Substitutions in a minibinder directed at a Nocardia testacea MmcQ/YjbR family protein

The target was the MmcQ/YjbR family DNA-binding protein of Nocardia testacea.

Target sequence: MTATGDDVRAYALALPATTEQFAWGMPTFRVDSRLFLTLPEDETSMAVRCPIVDRDELVQAEPGKFWIAGHEANNAWVRVRLAALDDLDEMRDIVLDSWRLAAPESLAAGVTRVS

Starting binder sequence: DLSAAEFAEVFFAAFLLIEDIYDLIREIEKEEEEEEEDEEEEEELLEMAEEYLEEAREYLRKLRGSGSSPFTREQLEEMAAELDELEEKIRARQ

In silico complex, binder last:
Amino acid sequence: MTATGDDVRAYALALPATTEQFAWGMPTFRVDSRLFLTLPEDETSMAVRCPIVDRDELVQAEPGKFWIAGHEANNAWVRVRLAALDDLDEMRDIVLDSWRLAAPESLAAGVTRVS
Amino acid sequence: DLSAAEFAEVFFAAFLLIEDIYDLIREIEKEEEEEEEDEEEEEELLEMAEEYLEEAREYLRKLRGSGSSPFTREQLEEMAAELDELEEKIRARQ
Repeated sequence: MTATGDDVRAYALALPATTEQFAWGMPTFRVDSRLFLTLPEDETSMAVRCPIVDRDELVQAEPGKFWIAGHEANNAWVRVRLAALDDLDEMRDIVLDSWRLAAPESLAAGVTRVS
Repeated sequence: DLSAAEFAEVFFAAFLLIEDIYDLIREIEKEEEEEEEDEEEEEELLEMAEEYLEEAREYLRKLRGSGSSPFTREQLEEMAAELDELEEKIRARQ
């Protein structure tokens, strides 16, 4: 039940108006041209949008799942360790939340979790 | 000099800052296209974009100060060109 990069990619691409582009040496995922997800290097983690206040709370509550990489303290993004997630539904919730932050509000308002 | 792990982290941080600056500029452009502009909000967005730009340039300087592969060097020049373009967009609105 461990989420993989392939699981993340499949779910992200099923979200409305989402495209994958290879940029800066890694897969990137965008909606309305706005980045909301990356799969760095070996795809054991992902980076997703997360407001800094919420990100800091997630890292404090679940440091095994979430972290702030090196010089990313001022970025409204969080790193997610895929193998640490409880199941695919947790992975999907995290990806969907990031997509909603990037998507036009009218598009985001009409989307519920797709299982 | 940066270790390989630090290089990757600094590079990725700079990449995310660049993407965030693009998002801020897009938001500013939407405000400029609206019939009622909020100049105070636009100024706040510009200040944030400038802060991210300065931070991204600091990261780029750290990356350039380290030994690197030819592939990484090409990415750094691309990053530098992107930051120059973003700086022009910001300054055009000041």

No binding measurements entered this work, and every structure and effect described is a computational prediction.

(1) E19→L, in helix 1 of the binder, was predicted to weaken binding, and the starting design remained the baseline. The glutamate had formed a salt bridge with target R30 and rested against target L35, both on strands. Leucine kept only the L35 contact. Binder D23 took up a salt bridge with R30, but binder V10 and A13 lost their contacts with target H71. The mutant probably suffered because leucine gave up a charge pair without reaching any new surface in return.

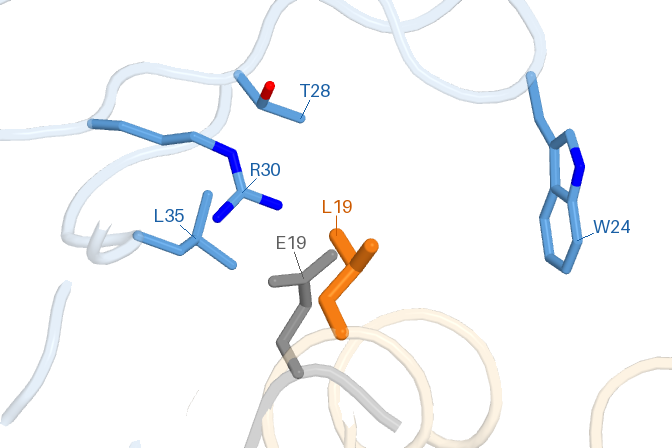
Binder substitution E19→L beside target W24, T28, R30 and L35, with the old side chain in gray, the new one in orange and the target residues in blue. Each close-up shows one of several predicted models, with close polar atoms joined by dashes; the description keeps to bonds found in a majority of the models.

(2) Q75→Y, in helix 3, was predicted to be neutral and was not retained. The glutamine had only grazed the target loop residues W24 and G25, whereas tyrosine packed against W24. Aromatic rings generally make good partners for tryptophan, but in this design the added contact brought no evident advantage.

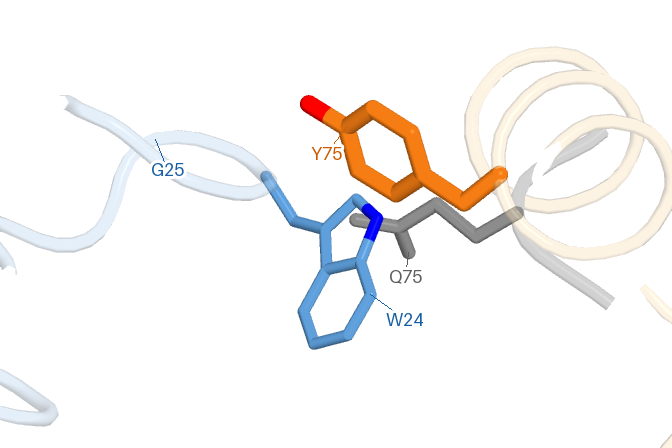
Binder substitution Q75→Y with target W24 and G25.

(3) With E9→Y, in helix 1, predicted affinity was lower, so the baseline stood. The glutamate had made a hydrogen bond to the backbone of target G70, in a loop. Tyrosine lay against the neighbouring A69 instead. Elsewhere, binder F15 exchanged target T38 for A23, and binder E82 lost contact with target W24. Packing on a small alanine appeared to be poor compensation for the hydrogen bond.

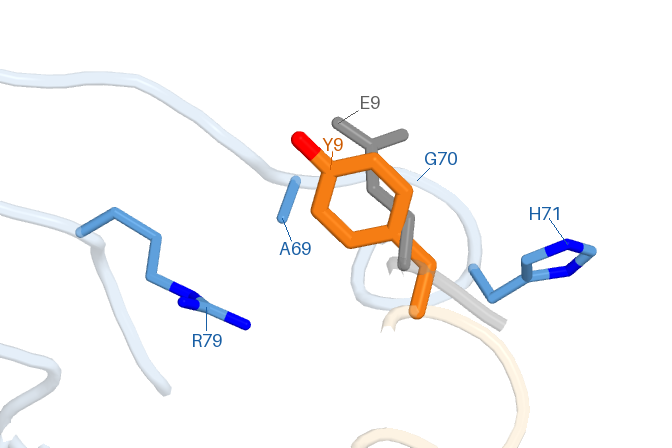
Binder substitution E9→Y with target A69, G70, H71 and R79.

(4) L17→S, also in helix 1, left predicted affinity essentially unchanged and was set aside. Leucine and serine alike made only marginal contact with the target loop residue N75, while binder F15 shifted from target T38 to T28. That a small polar residue could stand in for a larger hydrophobic one suggested that position 17 contributed little to the interface.

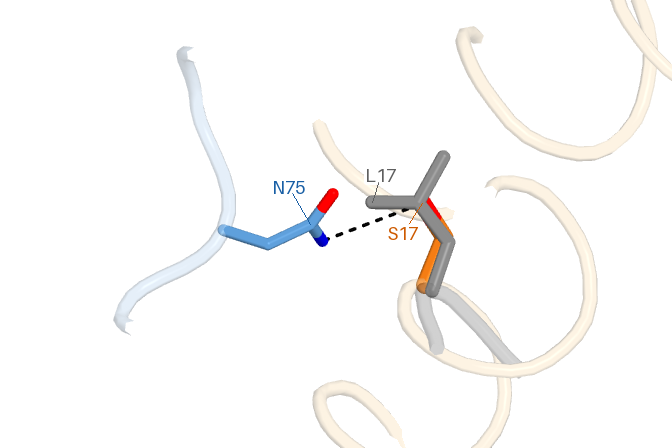
Binder substitution L17→S with target N75.

(5) E19→M was predicted to be deleterious, and the starting design again remained the baseline. Like leucine, methionine preserved the contact with target L35 but could not replace the salt bridge to target R30. Binder F15 gained target A23 and T28 and lost T38. Despite its length and flexibility, methionine found no new partner, which suggested that hydrophobicity alone did not make up for the lost charge pair.

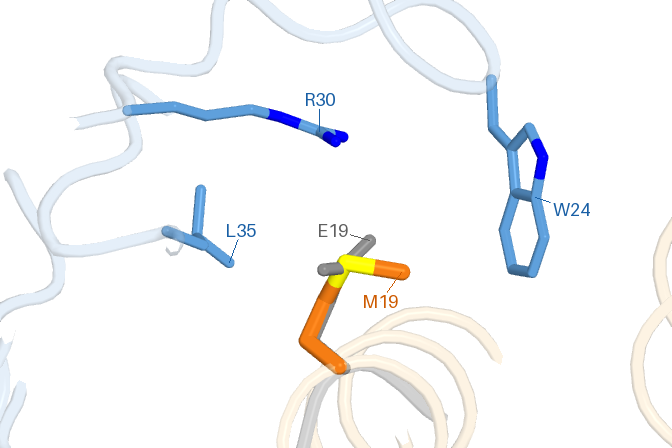
Binder substitution E19→M with target W24, R30 and L35.

(6) E19→F was predicted to strengthen binding greatly, and this mutant became the baseline. The salt bridge was again lost, but the phenyl ring packed against target A23, W24, T28 and R30 as well as L35. Binder F11 moved from target W24 to M26, binder F15 gained target T28, and binder V10 lost target H71. The likely distinction from leucine and methionine was shape: a broad, flat ring could cover a patch that the aliphatic side chains had not spanned. An aromatic face can also lie favorably against arginine, so R30 may have remained a useful partner without an opposing charge.

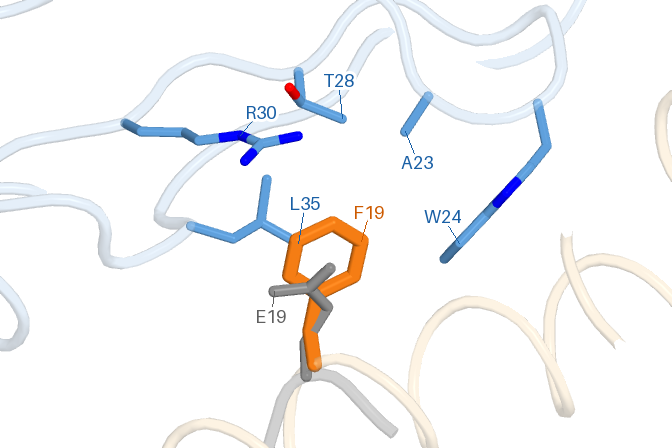
Binder substitution E19→F with target A23, W24, T28, R30 and L35.

(7) F11→H, in helix 1, lowered predicted affinity and was not carried forward. Histidine maintained the phenylalanine's contact with target M26 and added a hydrogen bond to the backbone of target W24. Binder D20 also gained a hydrogen bond, to target N75, while binder F19 lost contact with target A23. The new polar interactions were evidently insufficient, perhaps because the smaller, more polar ring was less suited to the nonpolar surroundings of M26.

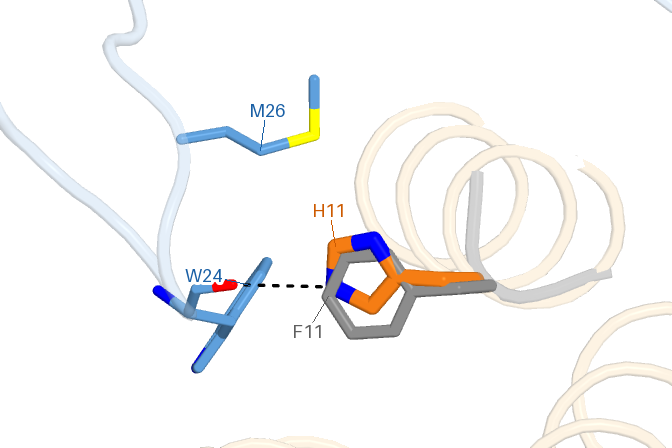
Binder substitution F11→H with target W24 and M26.

(8) F15→V was predicted to weaken binding, leaving the baseline unchanged. From helix 1, the phenylalanine had reached target W24, M26, T28, L35 and T38. Valine still touched W24 and M26 but fell short of the other strand residues, and a renewed contact between binder F11 and target W24 did not offset this. Since both side chains are hydrophobic, the loss most plausibly reflected reduced size, although valine's lower preference for helices may also have contributed.

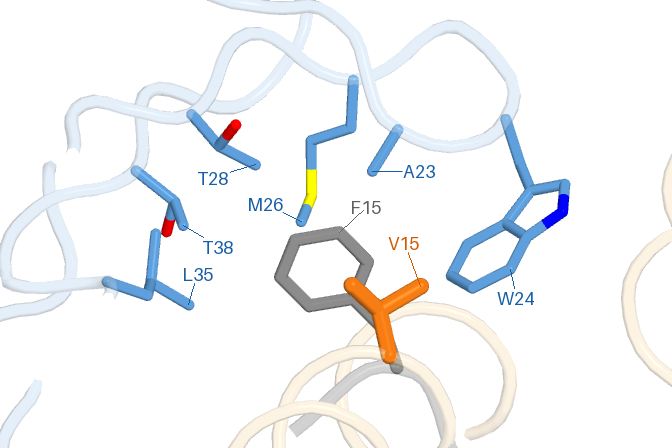
Binder substitution F15→V with target A23, W24, M26, T28, L35 and T38.

(9) A8→R, in helix 1, was predicted to be neutral and was not adopted. Alanine had made no persistent contact with the target, whereas arginine formed a salt bridge with target E41. Binder F11 gained target W24, and binder F19 lost target A23. A charge pair at the margin of an interface often yields little, because both partners are already well solvated and a long side chain must give up mobility. That may have been the case here.

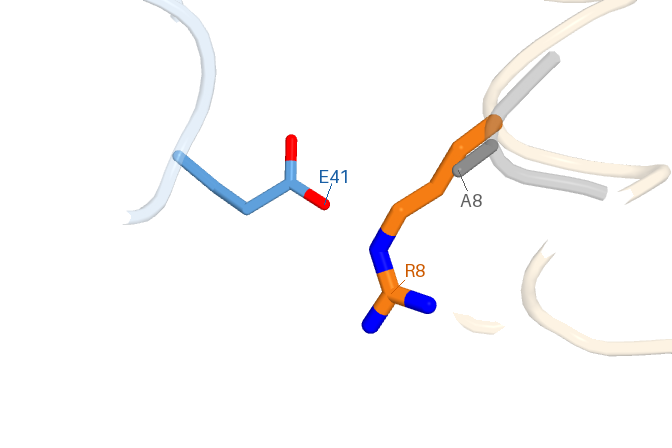
Binder substitution A8→R with target E41.

(10) Predicted affinity was lower for R26→S, in helix 1, so the arginine was kept. In the baseline, binder R26 had formed both a salt bridge with the target loop residue D32 and a hydrogen bond to its backbone. It had also packed against target R34, despite their like charges. Serine made no lasting contact with the target. The interactions of the arginine therefore seemed to outweigh any repulsion from R34, and serine was presumably too short to reproduce them.

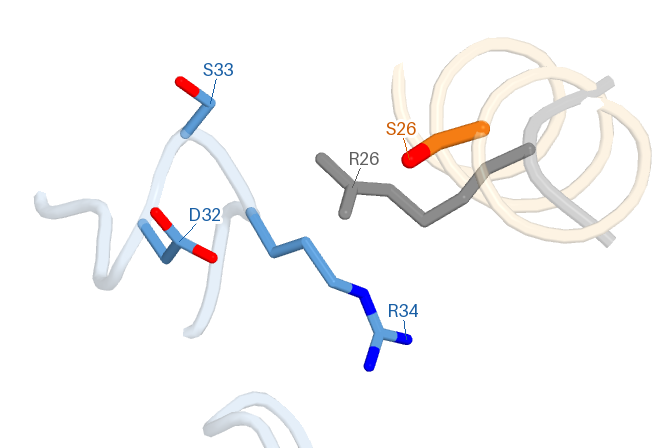
Binder substitution R26→S with target D32, S33 and R34.

(11) E78→R, in helix 3, was predicted to be deleterious and was discarded. Neither side chain did more than brush target W24, so the local contacts did not explain the result. Elsewhere, binder R26 lost its salt bridge and hydrogen bond to target D32, and binder M79 lost contact with target W24, while binder F11 and L17 gained target W24 and N75, respectively. The charge reversal may have acted indirectly, by altering how the binder sat on the target.

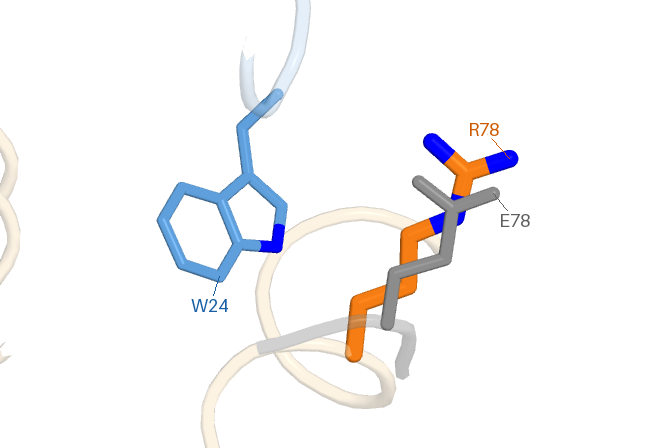
Binder substitution E78→R with target W24.

(12) F71→Y, in helix 3, had no appreciable effect on predicted affinity, and the baseline was retained. The phenylalanine had only just reached target E41, and tyrosine had no consistent target contact, so its added hydroxyl found no partner across the interface. Binder F19 lost its contact with target W24 without an evident penalty. Position 71 appeared to be peripheral.

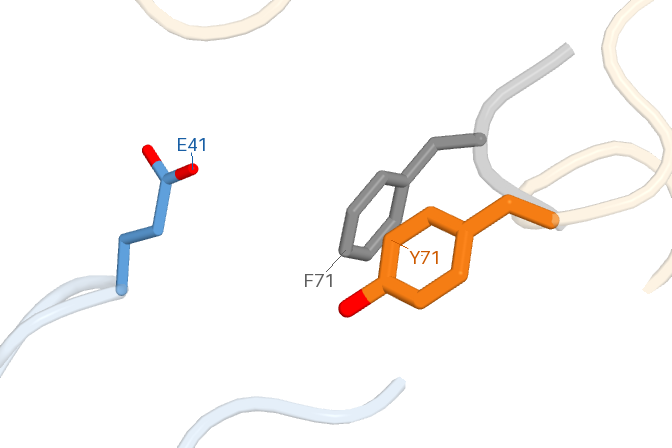
Binder substitution F71→Y with target E41.

(13) Q75→Y, now made in the design carrying F19, was predicted to strengthen binding and gave the new baseline. In this background the glutamine had packed against target W24 and made a hydrogen bond to its backbone. Tyrosine gave up that bond but lay against both W24 and G25. Binder V10 regained target H71 and binder D20 formed a hydrogen bond to target N75, while binder F11 lost its packing on target M26 and binder F15 lost target T38. The same substitution had been neutral in the starting design, so its value depended on the residue at position 19. F19 may have settled the binder so that the tyrosine ring could cover more of the loop.

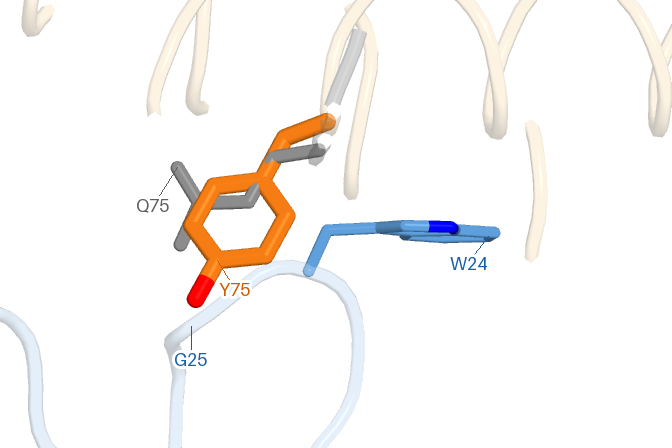
Binder substitution Q75→Y with target W24 and G25.

(14) For F11→T, predicted affinity was far lower, and the mutant was rejected. It could not be placed on the target with confidence, so no new contacts could be assigned. In the baseline, F11 had touched target W24 and M26 only lightly, which did not account for so large an effect. Taken with the histidine mutant, the result suggested a need for a large nonpolar ring here, possibly to support the binder's own packing or the arrangement of neighbouring side chains.

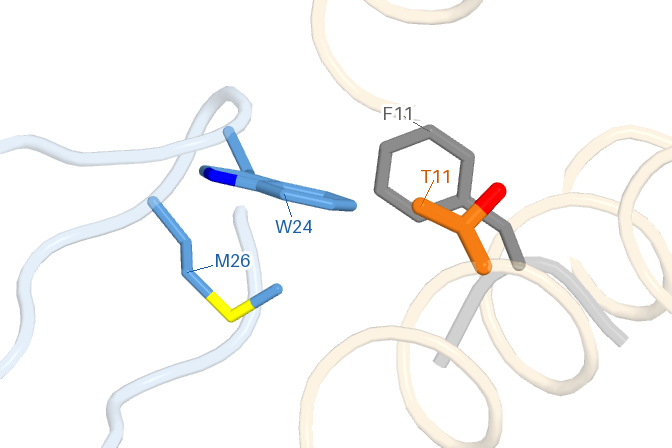
Binder substitution F11→T with target W24 and M26.

(15) Y59→L, in helix 2, was predicted to be beneficial and was carried into the baseline. Tyrosine and leucine both packed against the target loop residue H71. A hydrogen bond from the tyrosine to the H71 backbone, present in the starting design, was already absent by this stage, so leucine had no such bond to forfeit. Binder L16 gained a contact with target E72. The smaller side chain may have let this loop settle closer to helix 1, although the contacts offered only limited evidence for this.

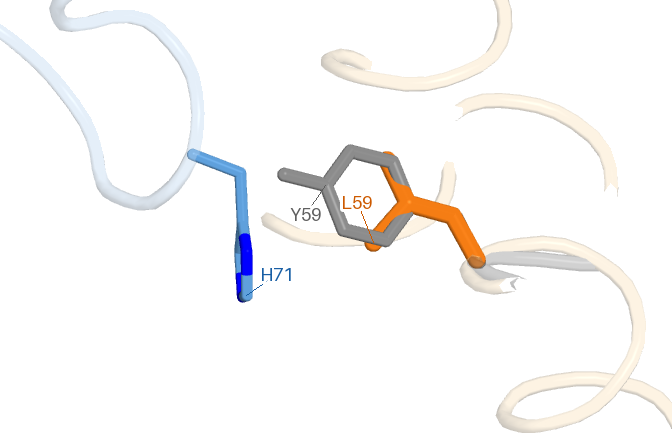
Binder substitution Y59→L with target H71.

(16) F15→D was predicted to weaken binding severely, and the baseline was kept. The phenylalanine had packed against target A23, W24, M26 and T28, whereas no reliable binding arrangement emerged for the mutant. Aspartate removed the ring and would have placed a negative charge, which is costly to strip of water, against a largely nonpolar surface. Together with the milder loss for valine, this suggested that position 15 needed both bulk and hydrophobicity.

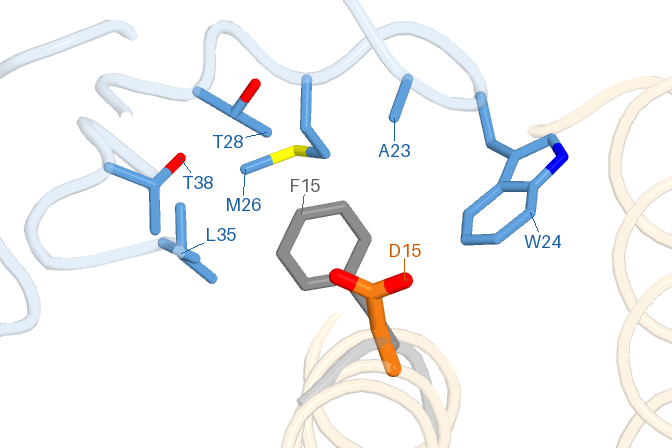
Binder substitution F15→D, with the mutant superimposed on the baseline's pose, shown with target A23, W24, M26, T28, L35 and T38.

The best design overall carried E19→F/Y59→L/Q75→Y. Its predicted affinity was far higher than that of the starting design, and its interface was modelled with confidence.

Final binder sequence: DLSAAEFAEVFFAAFLLIFDIYDLIREIEKEEEEEEEDEEEEEELLEMAEEYLEEARELLRKLRGSGSSPFTREYLEEMAAELDELEEKIRARQ

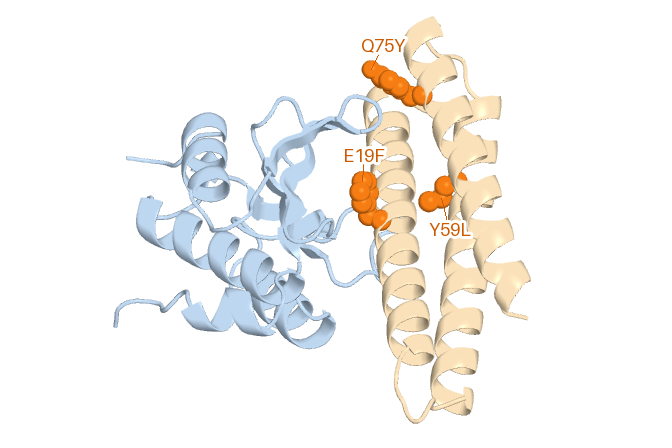
The whole final complex, with the target in pale blue, the binder in pale orange and the side chains that differ from the starting design as orange spheres.

The predictions favored an interface carried mainly by helix 1, with large aromatic residues at binder positions 15 and 19 covering the target surface formed by A23, W24, M26, T28, R30 and L35. They also favored phenylalanine at position 11, despite its slight direct contact. Tyrosine at position 75 suited target W24 and G25 once F19 was present, and leucine at position 59 was preferred to tyrosine against target H71. Binder F12 packed against target M26, T38, P40, A47 and R79, and binder L16 against target E72 and W77, but neither position was varied.

Around this core, the predictions favored glutamate at binder position 9, for the backbone of target G70, and arginine at position 26, for target D32. Binder D20 made a hydrogen bond to target W77 and binder D23 paired with target R34 and R49, although their importance was untested. Positions 8, 17 and 71 tolerated the substitutions tried but gained nothing from them. The changes to avoid, on these predictions, were smaller or more polar residues at positions 11 and 15, aliphatic residues at 19, arginine in place of E78, and replacements that removed the polar contacts of E9 or R26.